Interviewer: The target is the flagellar protein FlgN from a Gammaproteobacteria bacterium.

Target sequence: MTHHSTTTPSLETLEDLCTRICRTLDREHSVLRGSNGLVGQGVGDLEEIHEEKSEQIERLETLAKSPEATDEARAHPERAQHLREKIERCKQLQYRNHQVFSRIVAAQRRIITALRSSDDDISIYDRAGRTRDYGIGRLGDRA

Starting binder: MEESEKRLEILKKLPKRYEKALKKAAKGGGKPTIEELEDLENVQFLALKIAFEMIFKLIFNEKQ

Designer: All structures and effects on binding here come from computed predictions, not laboratory measurements.

Interviewer: In the first round, do binder edits I34V, I59Q and E62W raise, lower or preserve binding?

Designer: They are predicted to lower it, so the starting design remains the template, our best so far. V34 leaves target L38 and V105 for R109, polar Q59 only grazes the target's alanine patch, and W62 gives up a salt bridge to target R84. Any of these could contribute.

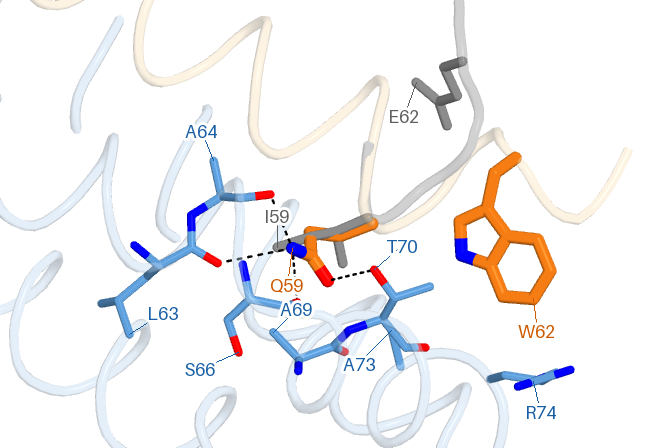
I59Q and E62W near target A64, A69 and R74, with old side chains gray, new ones orange and target residues blue. Here and below, any dashes link polar atoms that lie close in one sampled model; the text follows the consensus of the predictions, so the two can differ.

Interviewer: Suppose the template takes F45S, F56N and I59S. What happens?

Designer: Binding would probably weaken. S45 keeps target Q94 but loses Y95 and H98, N56 loses target R84, and S59 scarcely reaches the surface. Small polar groups plausibly bury less than the hydrophobic ones they replace.

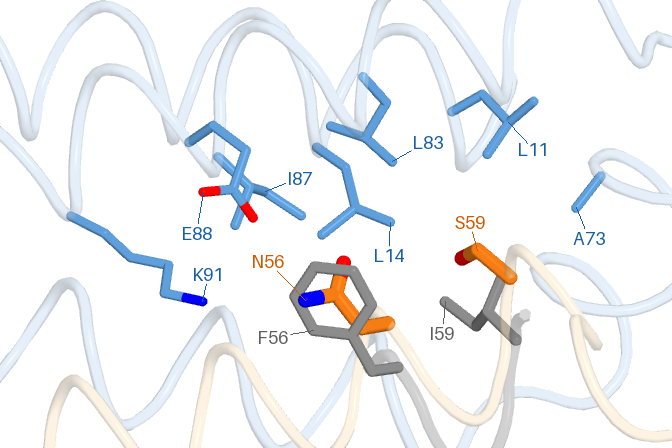
I59S and F56N near target A73, L83 and I87.

Interviewer: Do L37K, E38D and F56Y undermine the template?

Designer: No, they keep pace in the prediction, though a tie leaves the template unchanged. K37 loses target V43, while D38 adds a salt bridge to target R109. Y56 keeps a ring against target I87 and hydrogen-bonds to E88, so gains may offset losses.

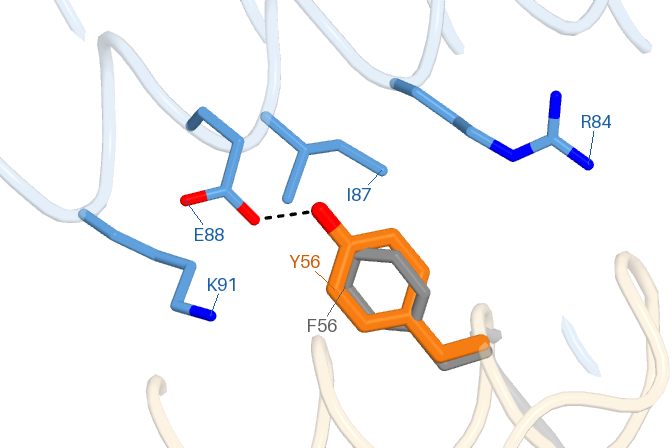
F56Y near target R84, I87 and E88.

Interviewer: How do you rate L22Y, Q44E and A47V?

Designer: Neutral, most likely. Y22 reaches from the first helix to target V43, L46 and E47, and V47 stays against target I57. E44 pairs with target K53, but binder E41 loses that same partner, so the salt bridge merely moves.

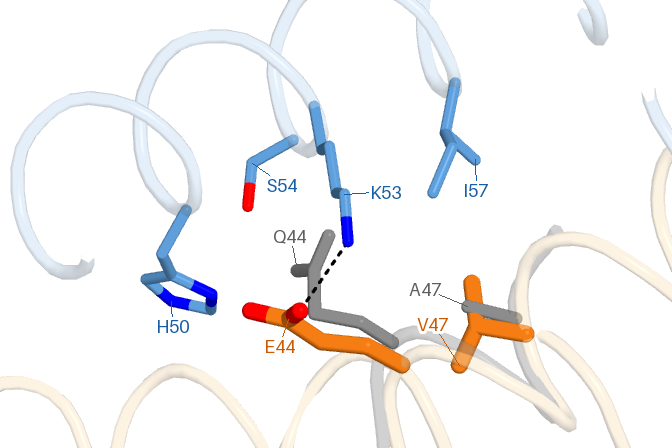
Q44E and A47V near target H50, K53 and I57.

Interviewer: Which way do L37T, L48A, I59E and E62R move binding?

Designer: Sharply down, by prediction, with no reliable placement of the binder. The edits remove hydrophobic side chains that meet target V43, I57 and A64, and reverse the charge facing target R84. Without a trustworthy pose, the cause stays uncertain.

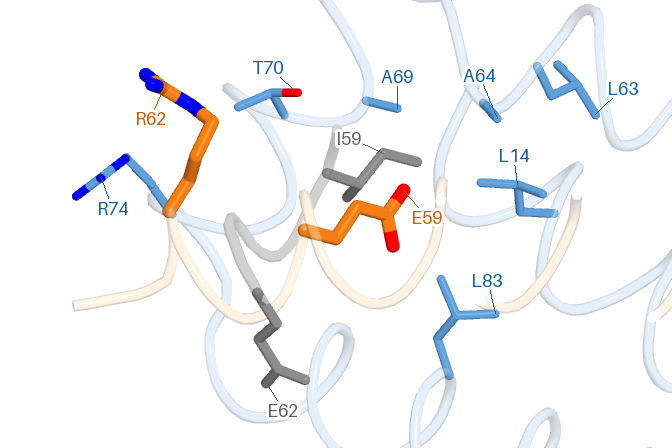
I59E and E62R, overlaid on the template's pose, near target A64, A69 and R74.

Interviewer: What would happen with I34M and F52D?

Designer: Binding would probably weaken greatly, and again the pose is uncertain. Binder F52 normally nestles among target L60, I87, C90 and K91. Burying a carboxylate there should be costly, which makes F52D the likelier cause, although I34M comes with it.

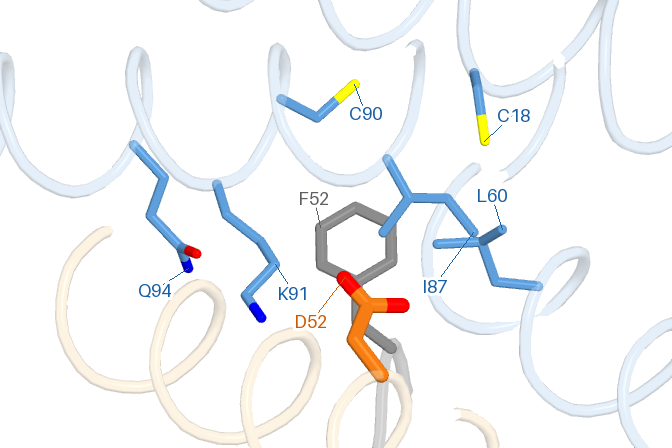
F52D, overlaid on the template's pose, near target L60, I87 and C90.

Interviewer: Do S4R, I34L and A47I set the template back?

Designer: No, predicted binding stays about level. R4 has no lasting target contact, L34 keeps target V105 while exchanging L38 for Q108 and R109, and I47 still meets target I57. These sites seem to tolerate modest hydrophobic swaps.

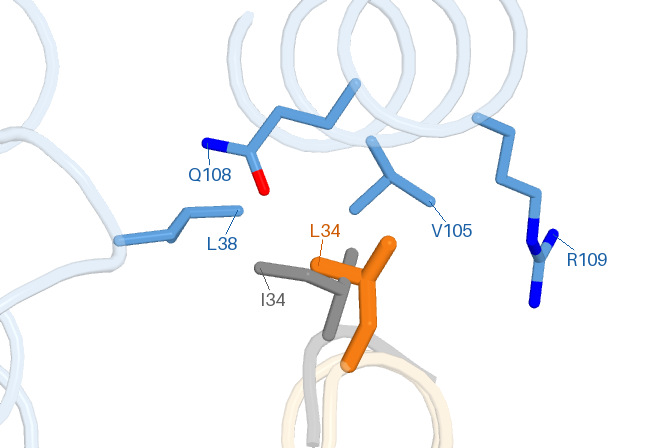
I34L near target L38, V105, Q108 and R109.

Interviewer: Rate L22T, L37E, E38W and I59W.

Designer: Probably neutral. W38 spreads over target H98, F101 and V105, and W59 reaches target L11, L14 and L83. However, E37 trades hydrophobic contacts for a hydrogen bond to target H50, close to the like-charged E47. T22 stays clear of the target. More contact need not mean better binding.

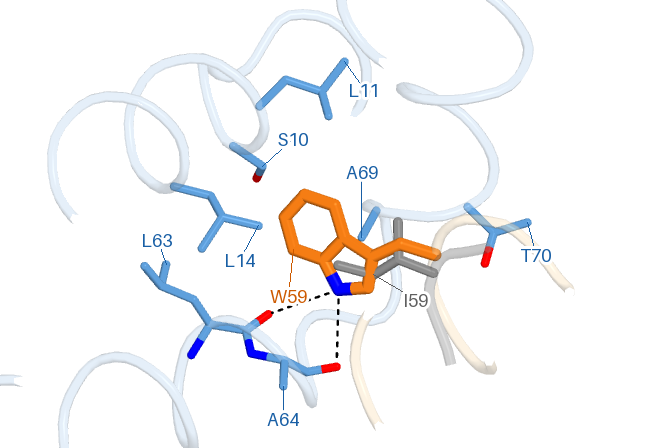
I59W near target L11, L14, L63 and A64.

Interviewer: Do I55F and I59Y raise, lower or preserve binding?

Designer: They lower it in the prediction. F55 gains target L14, L60 and L63 but loses I87, and Y59 hydrogen-bonds to the target's L63 backbone. Binder M54 and L58 both lose target K65, so the neighboring rings may disturb the helix's seating.

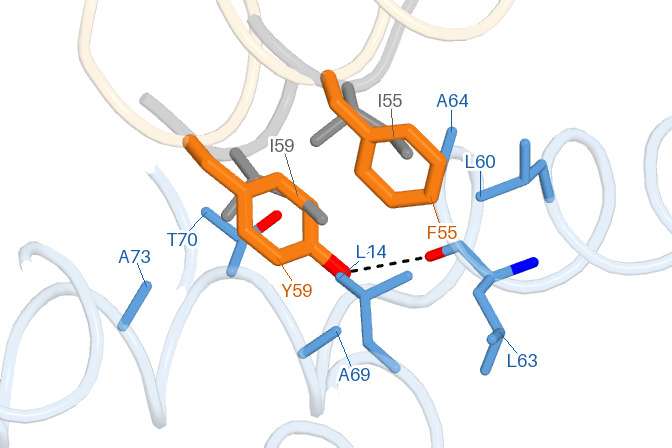
I59Y and I55F near target L14, L60, L63 and A69.

Interviewer: Suppose we introduce K12I, K23R, A51L and L58R.

Designer: Binding would likely improve, and this becomes the template. The pose shifts, with I12 touching target E61 and R23 forming a salt bridge to target E51. L51 spans target I57, L60 and E61, where alanine reached only L60. R58 hydrogen-bonds to the backbone of target A64 and K65, near a helix end where exposed carbonyls suit arginine. The edits share the credit.

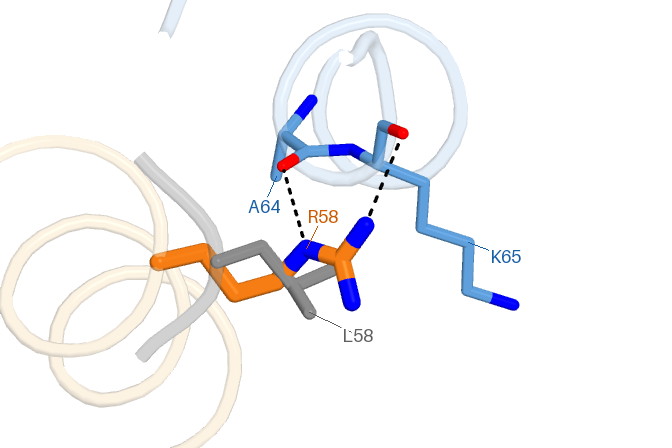
L58R near target A64 and K65.

Interviewer: Do K16L, I55V and F60L undermine that template?

Designer: No, they are predicted to build on it, and all carry forward. L16 exchanges a salt bridge with target E58 for contact with E61. V55 keeps target L14, A64 and I87, and binder L60 keeps target A80 and R84. Slimmer side chains may help the helix settle, as binder I59 regains target A64.

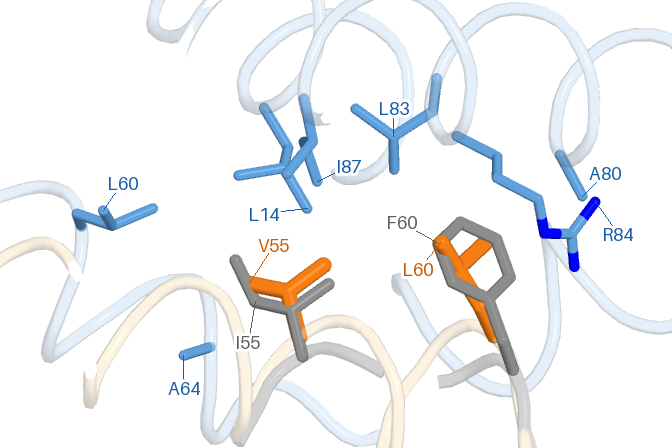
I55V and F60L near target L14, A64, A80, R84 and I87.

Interviewer: How would you rate L16N, R23E, L60Y and E62Q?

Designer: Very harmful, most likely. N16 and E23 both lose touch with the target, and E23 puts a negative charge where arginine had come to pair with target E58. Y60 loses target A80, and Q62 cannot keep the salt bridge to target R84. Both helices appear to lose grip.

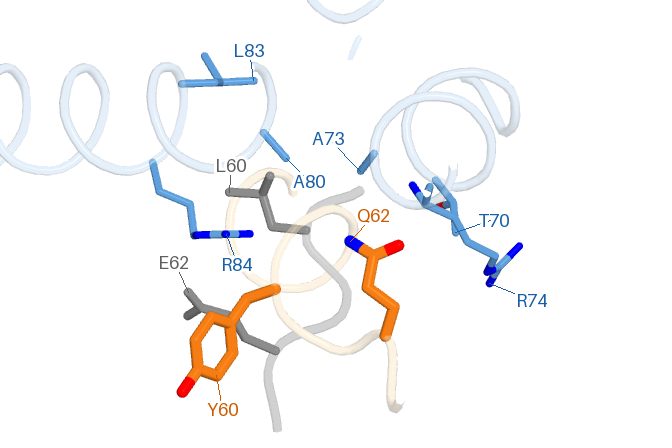
L60Y and E62Q near target R74, A80 and R84.

Interviewer: Which way does binding go with F52I, M54Q and F56N?

Designer: Down, in the prediction. I52 no longer reaches target I21 or L60, Q54 loses target K65, and N56 only brushes target I87. The rings probably cover this hydrophobic stretch better than their smaller replacements.

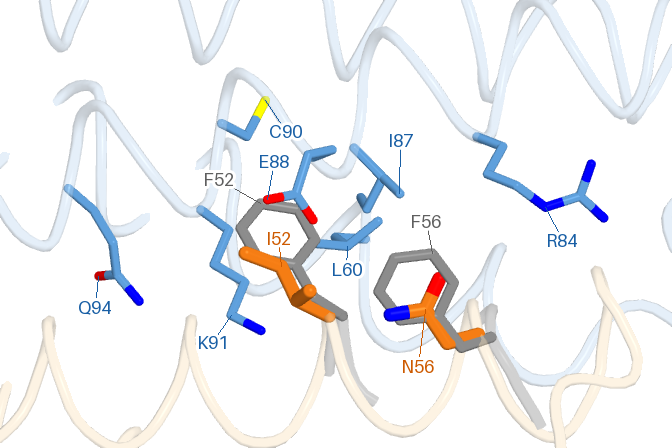
F52I and F56N near target L60, R84, I87 and K91.

Interviewer: What if the binder carries E19L, Q44E, L51A and R58K?

Designer: Binding would probably weaken greatly. L19 and E44 both lose hydrogen bonds to target S54, A51 loses target I57 and E61, and K58 loses the bond to the target's A64 backbone. Q44E was part of an earlier tie, so the others may matter more, though the template has since changed.

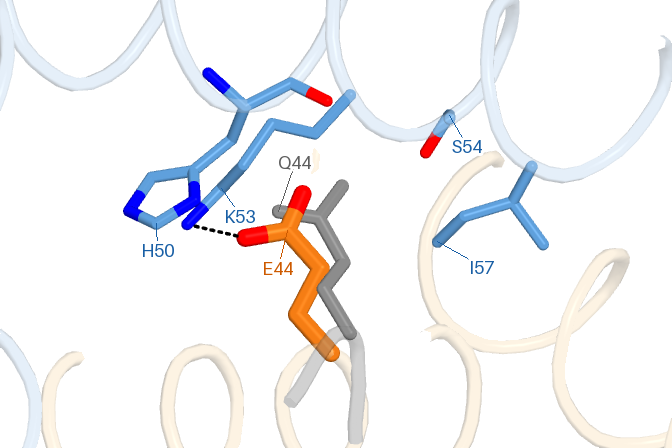
Q44E near target H50, K53, S54 and I57.

Interviewer: Do K49S and K57V undermine the template?

Designer: No, they are expected to strengthen binding, and both join the template. Short S49 hydrogen-bonds to target Q94, which lysine only skimmed. Binder position 57 has no lasting contact either way. The new bond is a plausible explanation, but an indirect effect of V57 remains possible.

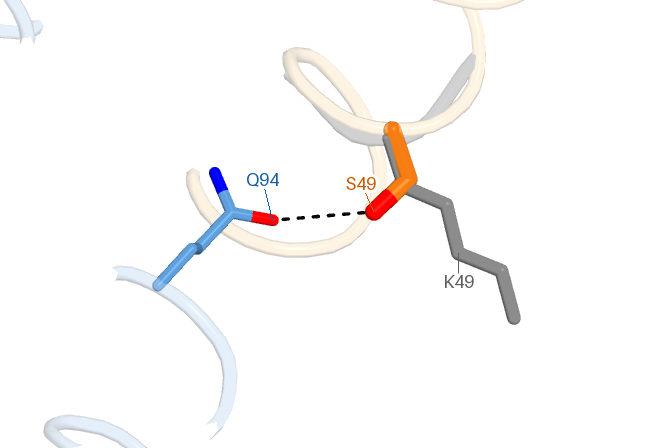
K49S near target Q94.

Interviewer: Rate Q44L, L51H and F56Y.

Designer: Very harmful, most likely. L44 stays beside target H50 and S54 but cannot make glutamine's hydrogen bonds. H51 keeps leucine's neighbors while bringing a polar ring against target I57 and L60. Y56 bonds to target E88 as it did in an earlier tie, so I suspect the other edits more.

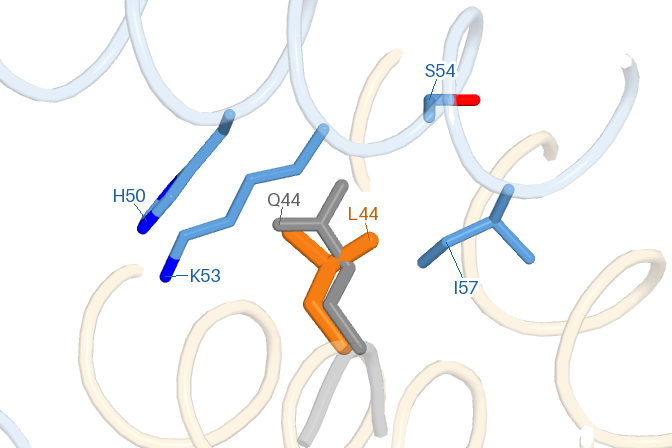
Q44L near target H50, K53 and S54.

Interviewer: Do E19N and E41Y raise, lower or preserve binding?

Designer: They lower it steeply in the prediction. N19 keeps its bond to target S54 but loses I57. Y41 reaches target H98 and F101, giving up the H50 hydrogen bond and K53 salt bridge. That bridge also vanished in some ties, so its loss alone is an incomplete explanation.

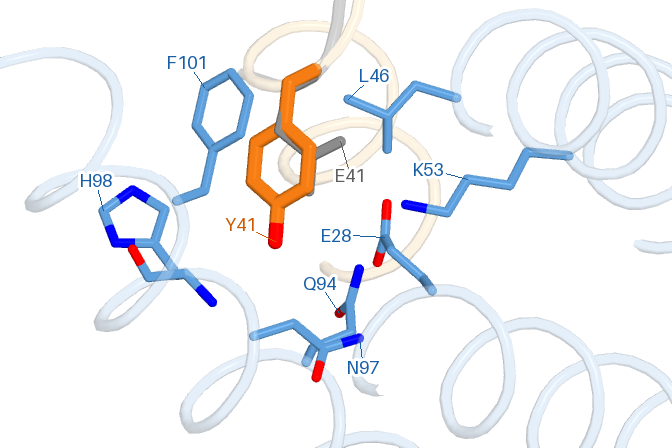
E41Y near target E28, K53, H98 and F101.

Interviewer: And if we introduce E35P and Q44S?

Designer: Binding would probably fall sharply. Serine seems too short to maintain glutamine's bonds to target H50 and S54, and binder E41 loses its H50 bond too. E35 hardly contacted the target, but proline could alter the start of the second helix.

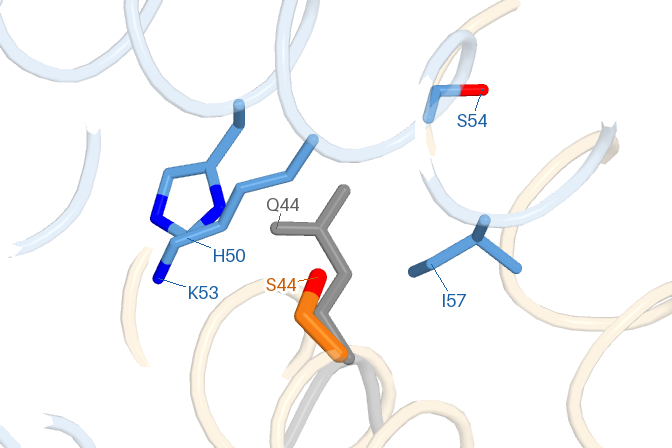
Q44S near target H50, K53, S54 and I57.

Interviewer: Which design comes out best overall?

Designer: The template combining K12I, K16L, K23R, K49S, A51L, I55V, K57V, L58R and F60L. It is predicted to bind far better than the start, with a confidently modelled interface.

Final sequence: MEESEKRLEILIKLPLRYEKALRKAAKGGGKPTIEELEDLENVQFLALSILFEMVFVRILNEKQ

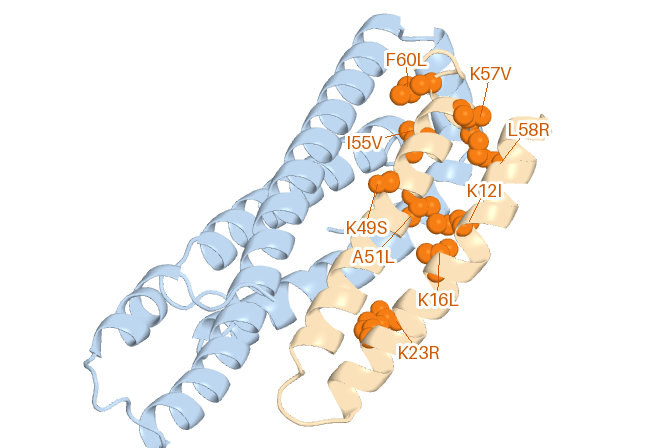
The final complex, with the target pale blue, the binder pale orange and side chains changed from the start as orange spheres.

Interviewer: What does this target want from a binder?

Designer: The predictions favor a hydrophobic face along the binder's second helix: L48 and L51 against target I57, aromatic F52 and F56 around target I87, and compact V55, I59 and L60 beside them. Around that face they favor well-placed polar partners: Q44 for target H50 and S54, E41 for target H50 and K53, S49 for target Q94, R58 for the target backbone near A64, and E62 near target R84. On the first helix, E19 suits target S54 and R23 suits target E58.

Most edits come in groups, so individual roles are inferences. Still, the predictions argue against burying a charge at binder position 52, shrinking 51, 52 or 56, pairing rings at 55 and 59, stripping the hydrogen bonds from 44, or placing like charges opposite target E58 and R84.